Target, a DUF1059 domain-containing protein: MARQYIDCREFPSDSKCSIAISADSQEELLEAAVQHAVAVHGAKDTPEFREEVRRSMHAGTPPLKVA

Starting antibody Fv: VH: EVKLDETGGGLVQPGRPMKLSCVASGFSENINEMNWVRQSPEKGLEWVAQIIEGPAGSETYYSDSVKGRFTISRDDSKSSVYLQMNNLRVEDMGIYYCTGATITSFYWGQGTSVTVSS VL: DVVMTQTPLSLPVSLGDQASISCRSSQSVLHSNGVNYLRWYLQKPGQSPKVLIYKASRRLSGVPDRFSGSGSGTDFTLKISRVEAEDLGVYFCSQTVTKERTFGGGTKLEIK

The site combined a target loop running from F11 to S18, the helical R9 and E10 just before it, and a second stretch from H41 to V53. VL lay mainly along the loop, while VH reached G42, K44, F49 and E52. Binder residues are marked VH or VL and numbered sequentially along each chain; unmarked residues belong to the target.

Every structure and effect described here came from computational prediction, and none was measured. Each mutant was built on the best design so far, the incumbent, and compared with it.

## Mutant 1: VL H31W, Y37I, T96Y

VL H31 lay against K16, VL Y37 hydrogen-bonded to the S15 backbone, and VL T96 bonded to D14 and K16. The mutant was predicted to bind more weakly. Tryptophan still touched K16, but the other replacements lost their hydrogen bonds, probably leaving this polar loop less well anchored.

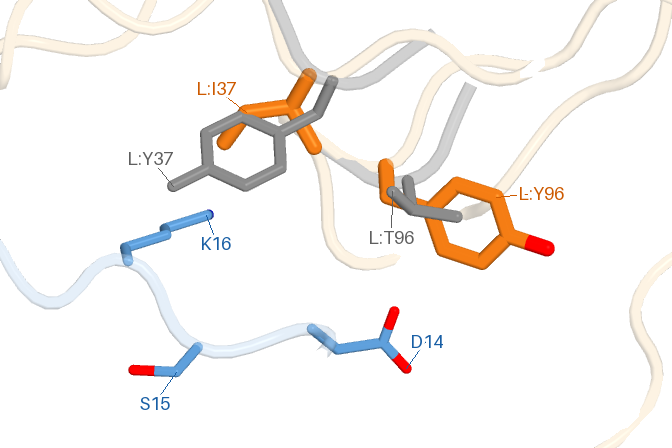
VL Y37I and T96Y beside D14, S15 and K16, with old side chains gray, new ones orange and target residues blue. These views use one predicted model apiece and draw its polar contacts as dashes; the text goes by what most predictions agree on, which may be fewer bonds.

## Mutant 2: VH F27T, VL Y54D, R58I

VH F27 grazed K44, and VL R58 rested on E10. VL Y54, a framework residue, covered F11 and P12 and bonded to the E10 backbone. Weaker binding was predicted. Aspartate found the S13 backbone but gave up E10 and F11. Losing the ring and adding negative charge near E10 may both have hurt.

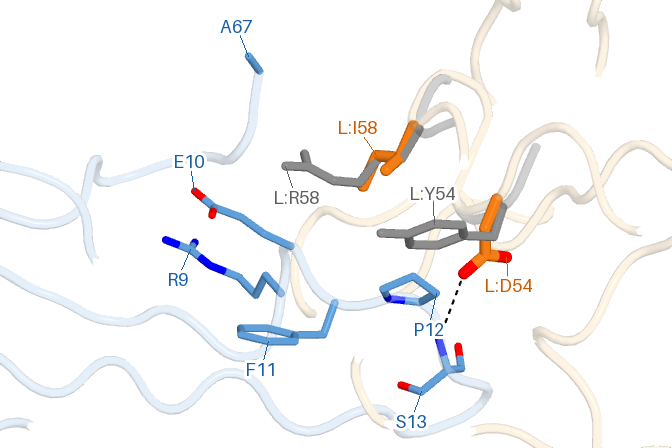
VL Y54D and R58I with R9 to S13 and A67.

## Mutant 3: VL Y54V, T96P, R101W

VL Y54 held E10 to P12, while VL T96 hydrogen-bonded to D14 and VL R101 formed a salt bridge with it. This mutant was predicted to bind far more weakly. No reliable pose emerged, so the cause was uncertain, although none of the new side chains could reproduce the old polar bonds.

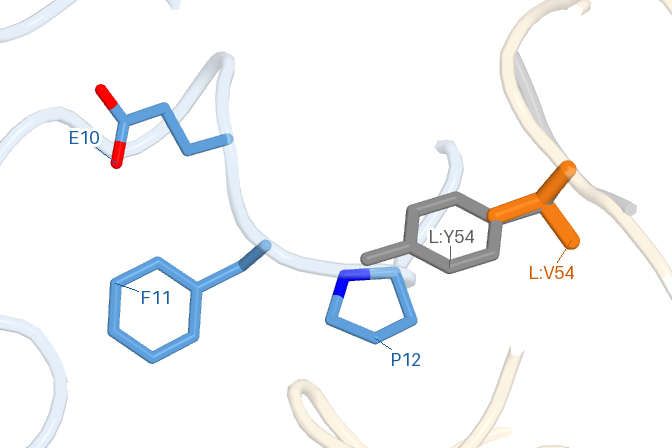
VL Y54V with E10, F11 and P12.

## Mutant 4: VH S28A, N30V, VL R101F

VH S28 brushed K44 and T46, VH N30 bonded to the G42 backbone, and VL R101 paired with D14. Predicted binding was essentially unchanged, and the incumbent stayed. Valine kept only the K44 contact, and phenylalanine scarcely reached D14. The lost bonds seemed dispensable, perhaps because VL R39 also balanced the charge of D14.

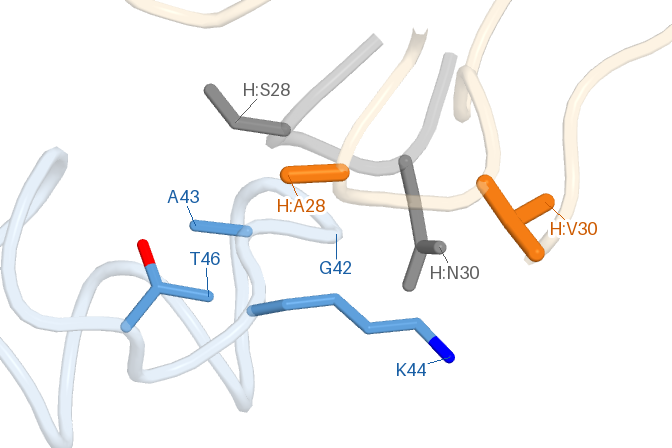
VH N30V and S28A with G42, A43, K44 and T46.

## Mutant 5: VH N30L, VL K55W

VH N30 contacted G42 and K44, while VL K55 bonded to the backbone of R9, F11 and S13. Predicted binding became much weaker, with no dependable pose. Since VH N30 had tolerated valine, suspicion fell on the lysine edit. An ammonium group can serve several backbone carbonyls at once, which an indole ring cannot.

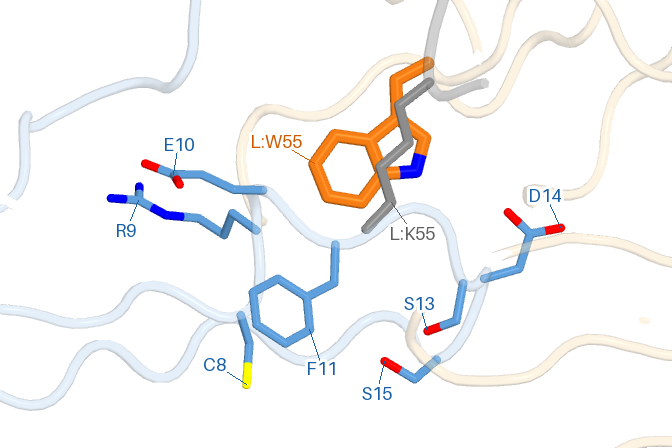
VL K55W with C8 to F11 and S13 to S15.

## Mutant 6: VL N33S, V97I

VL N33 hydrogen-bonded to the K16 backbone, and VL V97 only skimmed K16. The pair was predicted to weaken binding. Isoleucine added no contact, and serine, probably too short, lost the asparagine's bond. The backbone bond between VH N30 and G42 also disappeared.

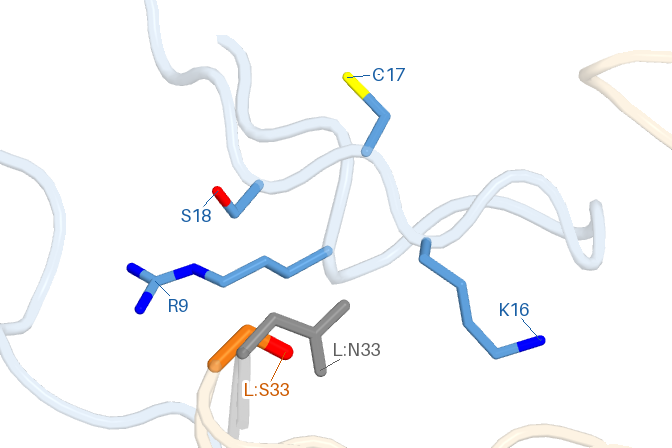
VL N33S with R9, K16, C17 and S18.

## Mutant 7: VL V35W, Y54M

VL V35 sat against R9, and VL Y54 spanned E10 to P12. The model predicted far weaker binding. Tryptophan bonded to the R9 backbone and reached E10 and V66, but methionine retained only P12, and VH contacts shifted around H41 and G42. The added bulk may have displaced the target.

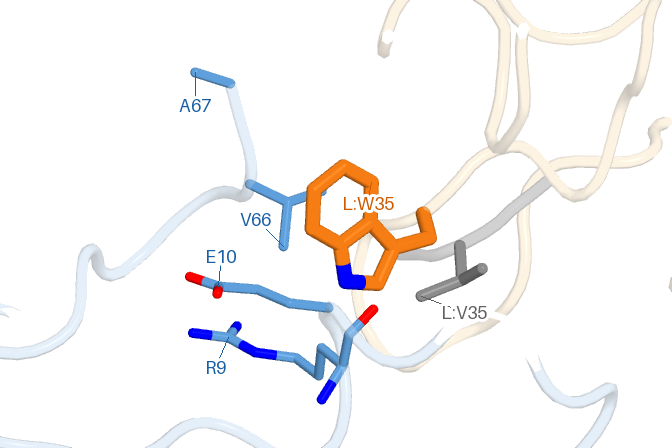
VL V35W with R9, E10, V66 and A67.

## Mutant 8: VL Y54M, T96E

The hydroxyls of VL Y54 and VL T96 lay at the loop, where these residues bonded to the E10 backbone and to D14, respectively. The mutant was predicted to bind more weakly. Methionine covered F11 and P12 but lost the E10 bond. Glutamate lost the D14 bond and placed like charges together, a plausible further cost.

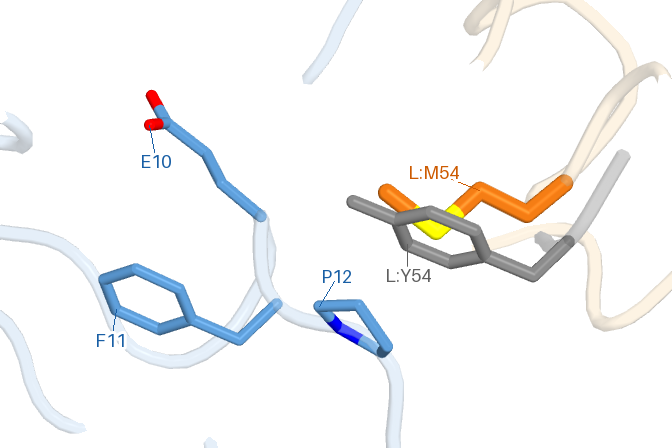
VL Y54M with E10, F11 and P12.

## Mutant 9: VH S105T, VL N33Y, Y37W

VH S105 grazed P12, while VL N33 and VL Y37 bonded to the backbone of K16 and S15. The prediction was for weaker binding. The new rings made broad contact, and VL Y33 gained a backbone bond to V66, but both original bonds vanished and VL T96 let go of D14. Extra surface apparently did not replace well-placed polar groups.

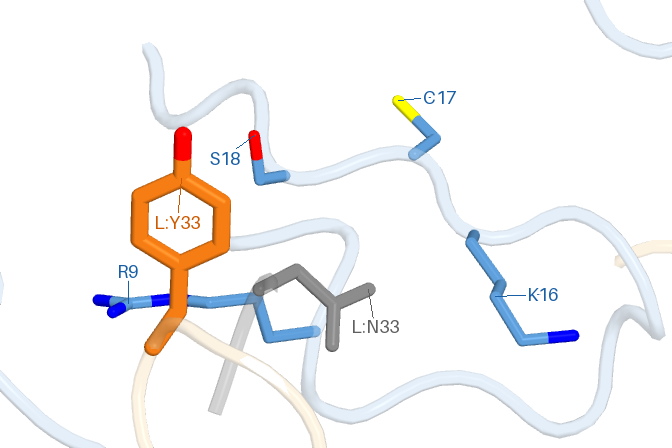
VL N33Y with R9, K16, C17 and S18.

## Mutant 10: VH E29D, N30L, I103L

VH E29 touched F49, VH N30 bonded to G42, and VH I103 nestled among F11, H41 and F49. The mutant was predicted to bind about as tightly as the incumbent and was not kept. VH D29 formed a salt bridge with K44, and VH L103 preserved the packing and added a backbone bond to S13. VH L30 lost contact, so gains and losses may have cancelled.

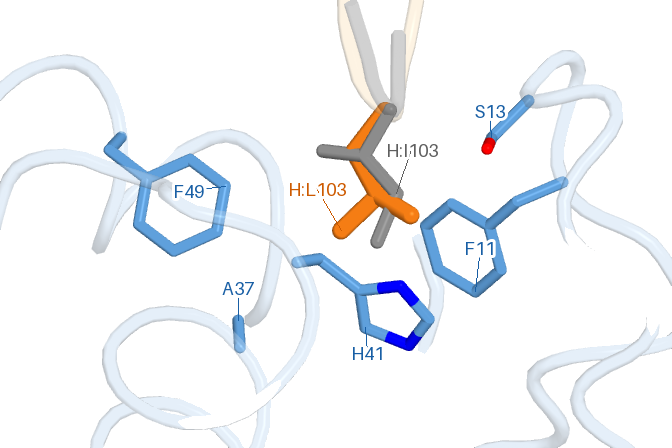
VH I103L with F11, S13, A37, H41 and F49.

## Mutant 11: VH S28L, VL S57G

VH S28 lay at the fringe near K44 and T46, and VL S57 just reached A67. Predicted binding hardly changed, and the incumbent remained. Neither replacement made a lasting contact, suggesting that these peripheral positions contributed little.

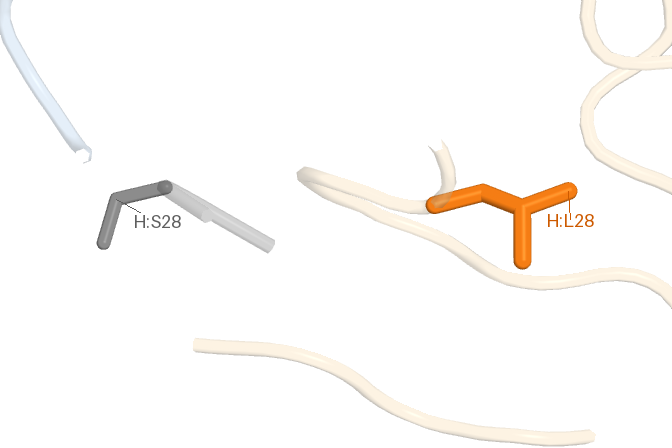
VH S28L, with the old binder laid onto the new pose and no target residue near enough to draw.

## Mutant 12: VH E53R, VL V97Y

VH E53 had no persistent contact, and VL V97 merely brushed K16. This mutant was predicted to bind more tightly and became the incumbent. Arginine bonded to the G42 backbone, while VL Y97 lay against K16 and bonded to it through the main chain. VH N30 moved from G42 to the K44 backbone. Both longer side chains occupied previously underused positions, and either could have supplied the gain.

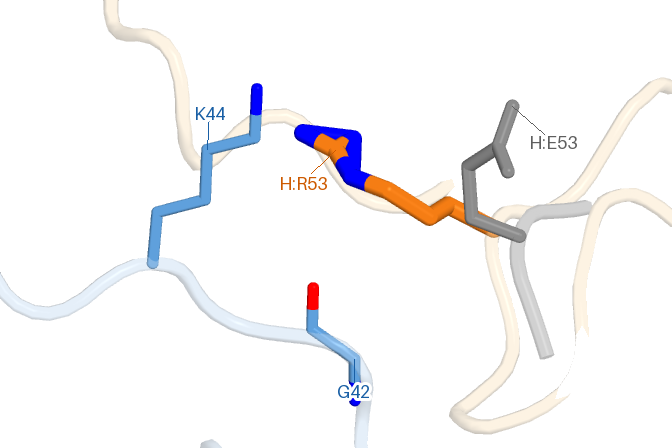
VH E53R with G42 and K44, the old binder laid onto the new pose.

## Mutant 13: VH G54K, A101T, VL R101K

VH G54 grazed G42, VH A101 had no stable partner, and VL R101 paired with D14. Tighter binding was predicted, and all three edits were carried forward. Threonine settled against P12, while VH N32 and VH E33 gained bonds to G42 and S13. Both lysines made only slight contact, and the salt bridge was lost, so the benefit more likely came from a closer VH fit.

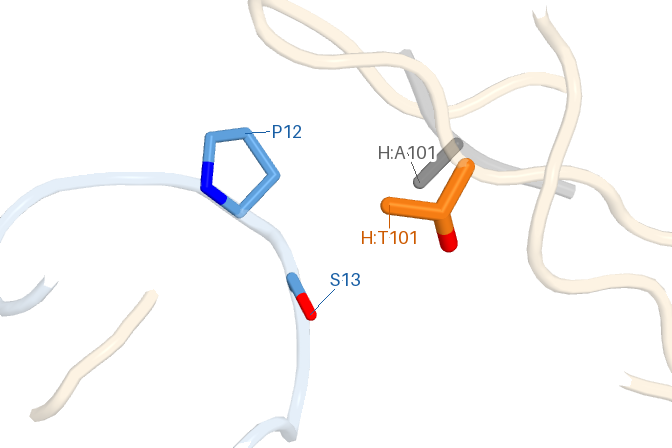
VH A101T with P12 and S13.

## Mutant 14: VH T102L, VL R39I, Y97S

VH T102 skimmed P12 and E52, VL R39 formed a salt bridge with D14, and VL Y97 held K16. The mutant was predicted to bind far more weakly. Isoleucine lost contact and serine scarcely reached K16. VL K101 took up a salt bridge with D14, but apparently could not make up for the missing arginine and ring.

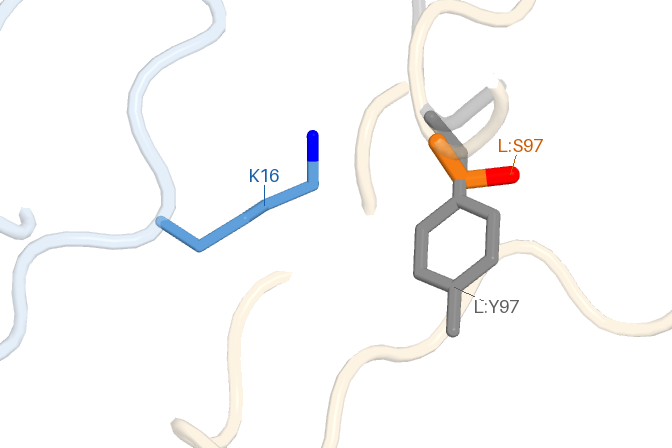
VL Y97S with K16.

## Mutant 15: VH N32L, I103L, F106I

VH N32 bonded to the backbone of H41 and G42, VH I103 touched F11, F49 and E52, and VH F106 rested on P12. Predicted binding tightened, making this the new incumbent. VH L32 traded its bonds for packing against H41 and A43, VH L103 extended to V53, and VH I106 kept P12. VL R39 gained a bond to the P12 backbone. Better nonpolar fit was a plausible cause, though VH I103L had brought no net gain in mutant 10.

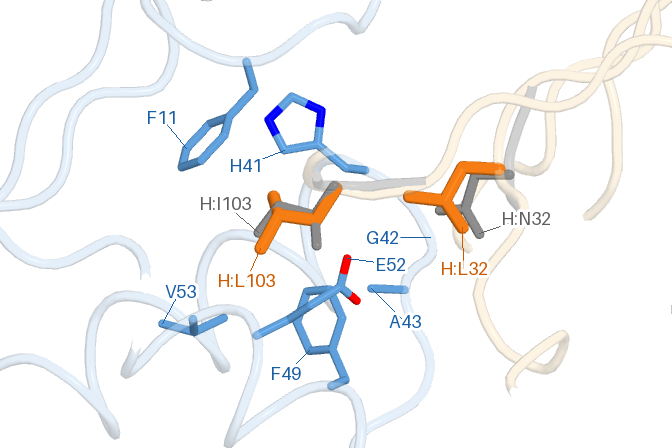
VH I103L and N32L with F11, H41, G42, A43, F49, E52 and V53.

## Mutant 16: VH T104G, VL Y54R

VH T104 touched F11 and hydrogen-bonded to E52, while VL Y54 lay over E10 to P12. Binding was predicted to weaken. Glycine lost both of threonine's interactions. Arginine kept the E10 backbone bond and the P12 contact but no longer covered E10 or F11, so reduced packing probably contributed.

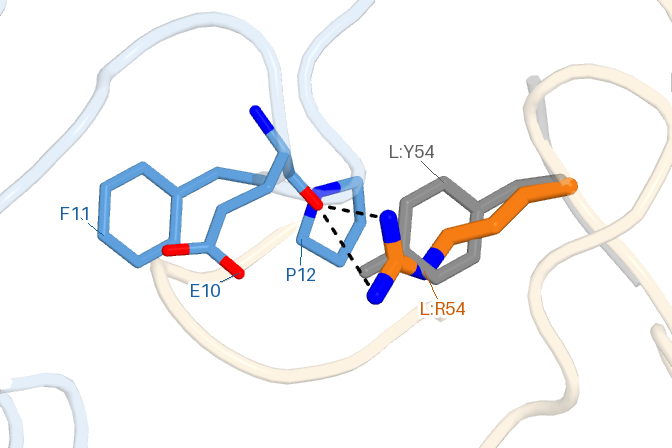
VL Y54R with E10, F11 and P12.

## The resulting design

Mutant 15 was the best overall. It carried VH N32L, E53R, G54K, A101T, I103L and F106I with VL V97Y and R101K, and was predicted, with a confidently modelled interface, to bind far more tightly than the start.

Its sequence: VH: EVKLDETGGGLVQPGRPMKLSCVASGFSENILEMNWVRQSPEKGLEWVAQIIRKPAGSETYYSDSVKGRFTISRDDSKSSVYLQMNNLRVEDMGIYYCTGTTLTSIYWGQGTSVTVSS VL: DVVMTQTPLSLPVSLGDQASISCRSSQSVLHSNGVNYLRWYLQKPGQSPKVLIYKASRRLSGVPDRFSGSGSGTDFTLKISRVEAEDLGVYFCSQTYTKEKTFGGGTKLEIK

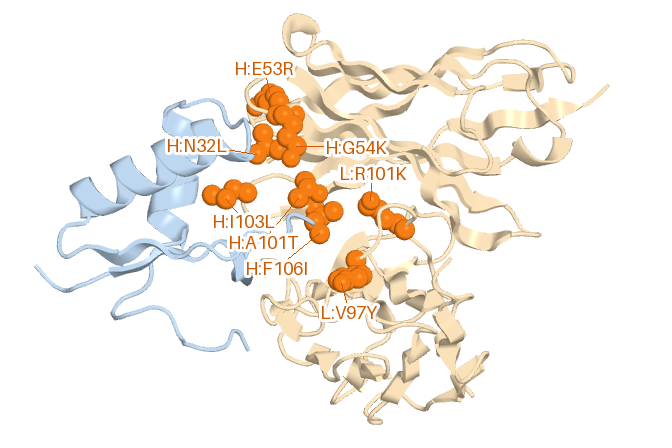
The final complex, target pale blue and binder pale orange, with side chains that differ from the start as orange spheres.

Because edits always came in groups, each position's role remained an inference. Along the target loop, the predictions favored precise polar partners: VL K55 for the backbone of R9, F11 and S13, VL N33 and VL Y37 for that of K16 and S15, and VL R39 and VL T96 for D14. They also favored tyrosine at VL 54, over E10 to P12, and at VL 97, against K16.

On the VH side, they favored leucine at VH 103 among F11, F49 and V53, leucine at VH 32 beside H41, threonine at VH 101 and VH 104, and arginine at VH 53 reaching the G42 backbone. VH 28, VH 30 and VL 101 appeared tolerant. The changes to avoid were replacing VL Y54, crowding the loop with tryptophan, placing acids near E10 or D14, and trading the loop's backbone hydrogen bonds for bulk.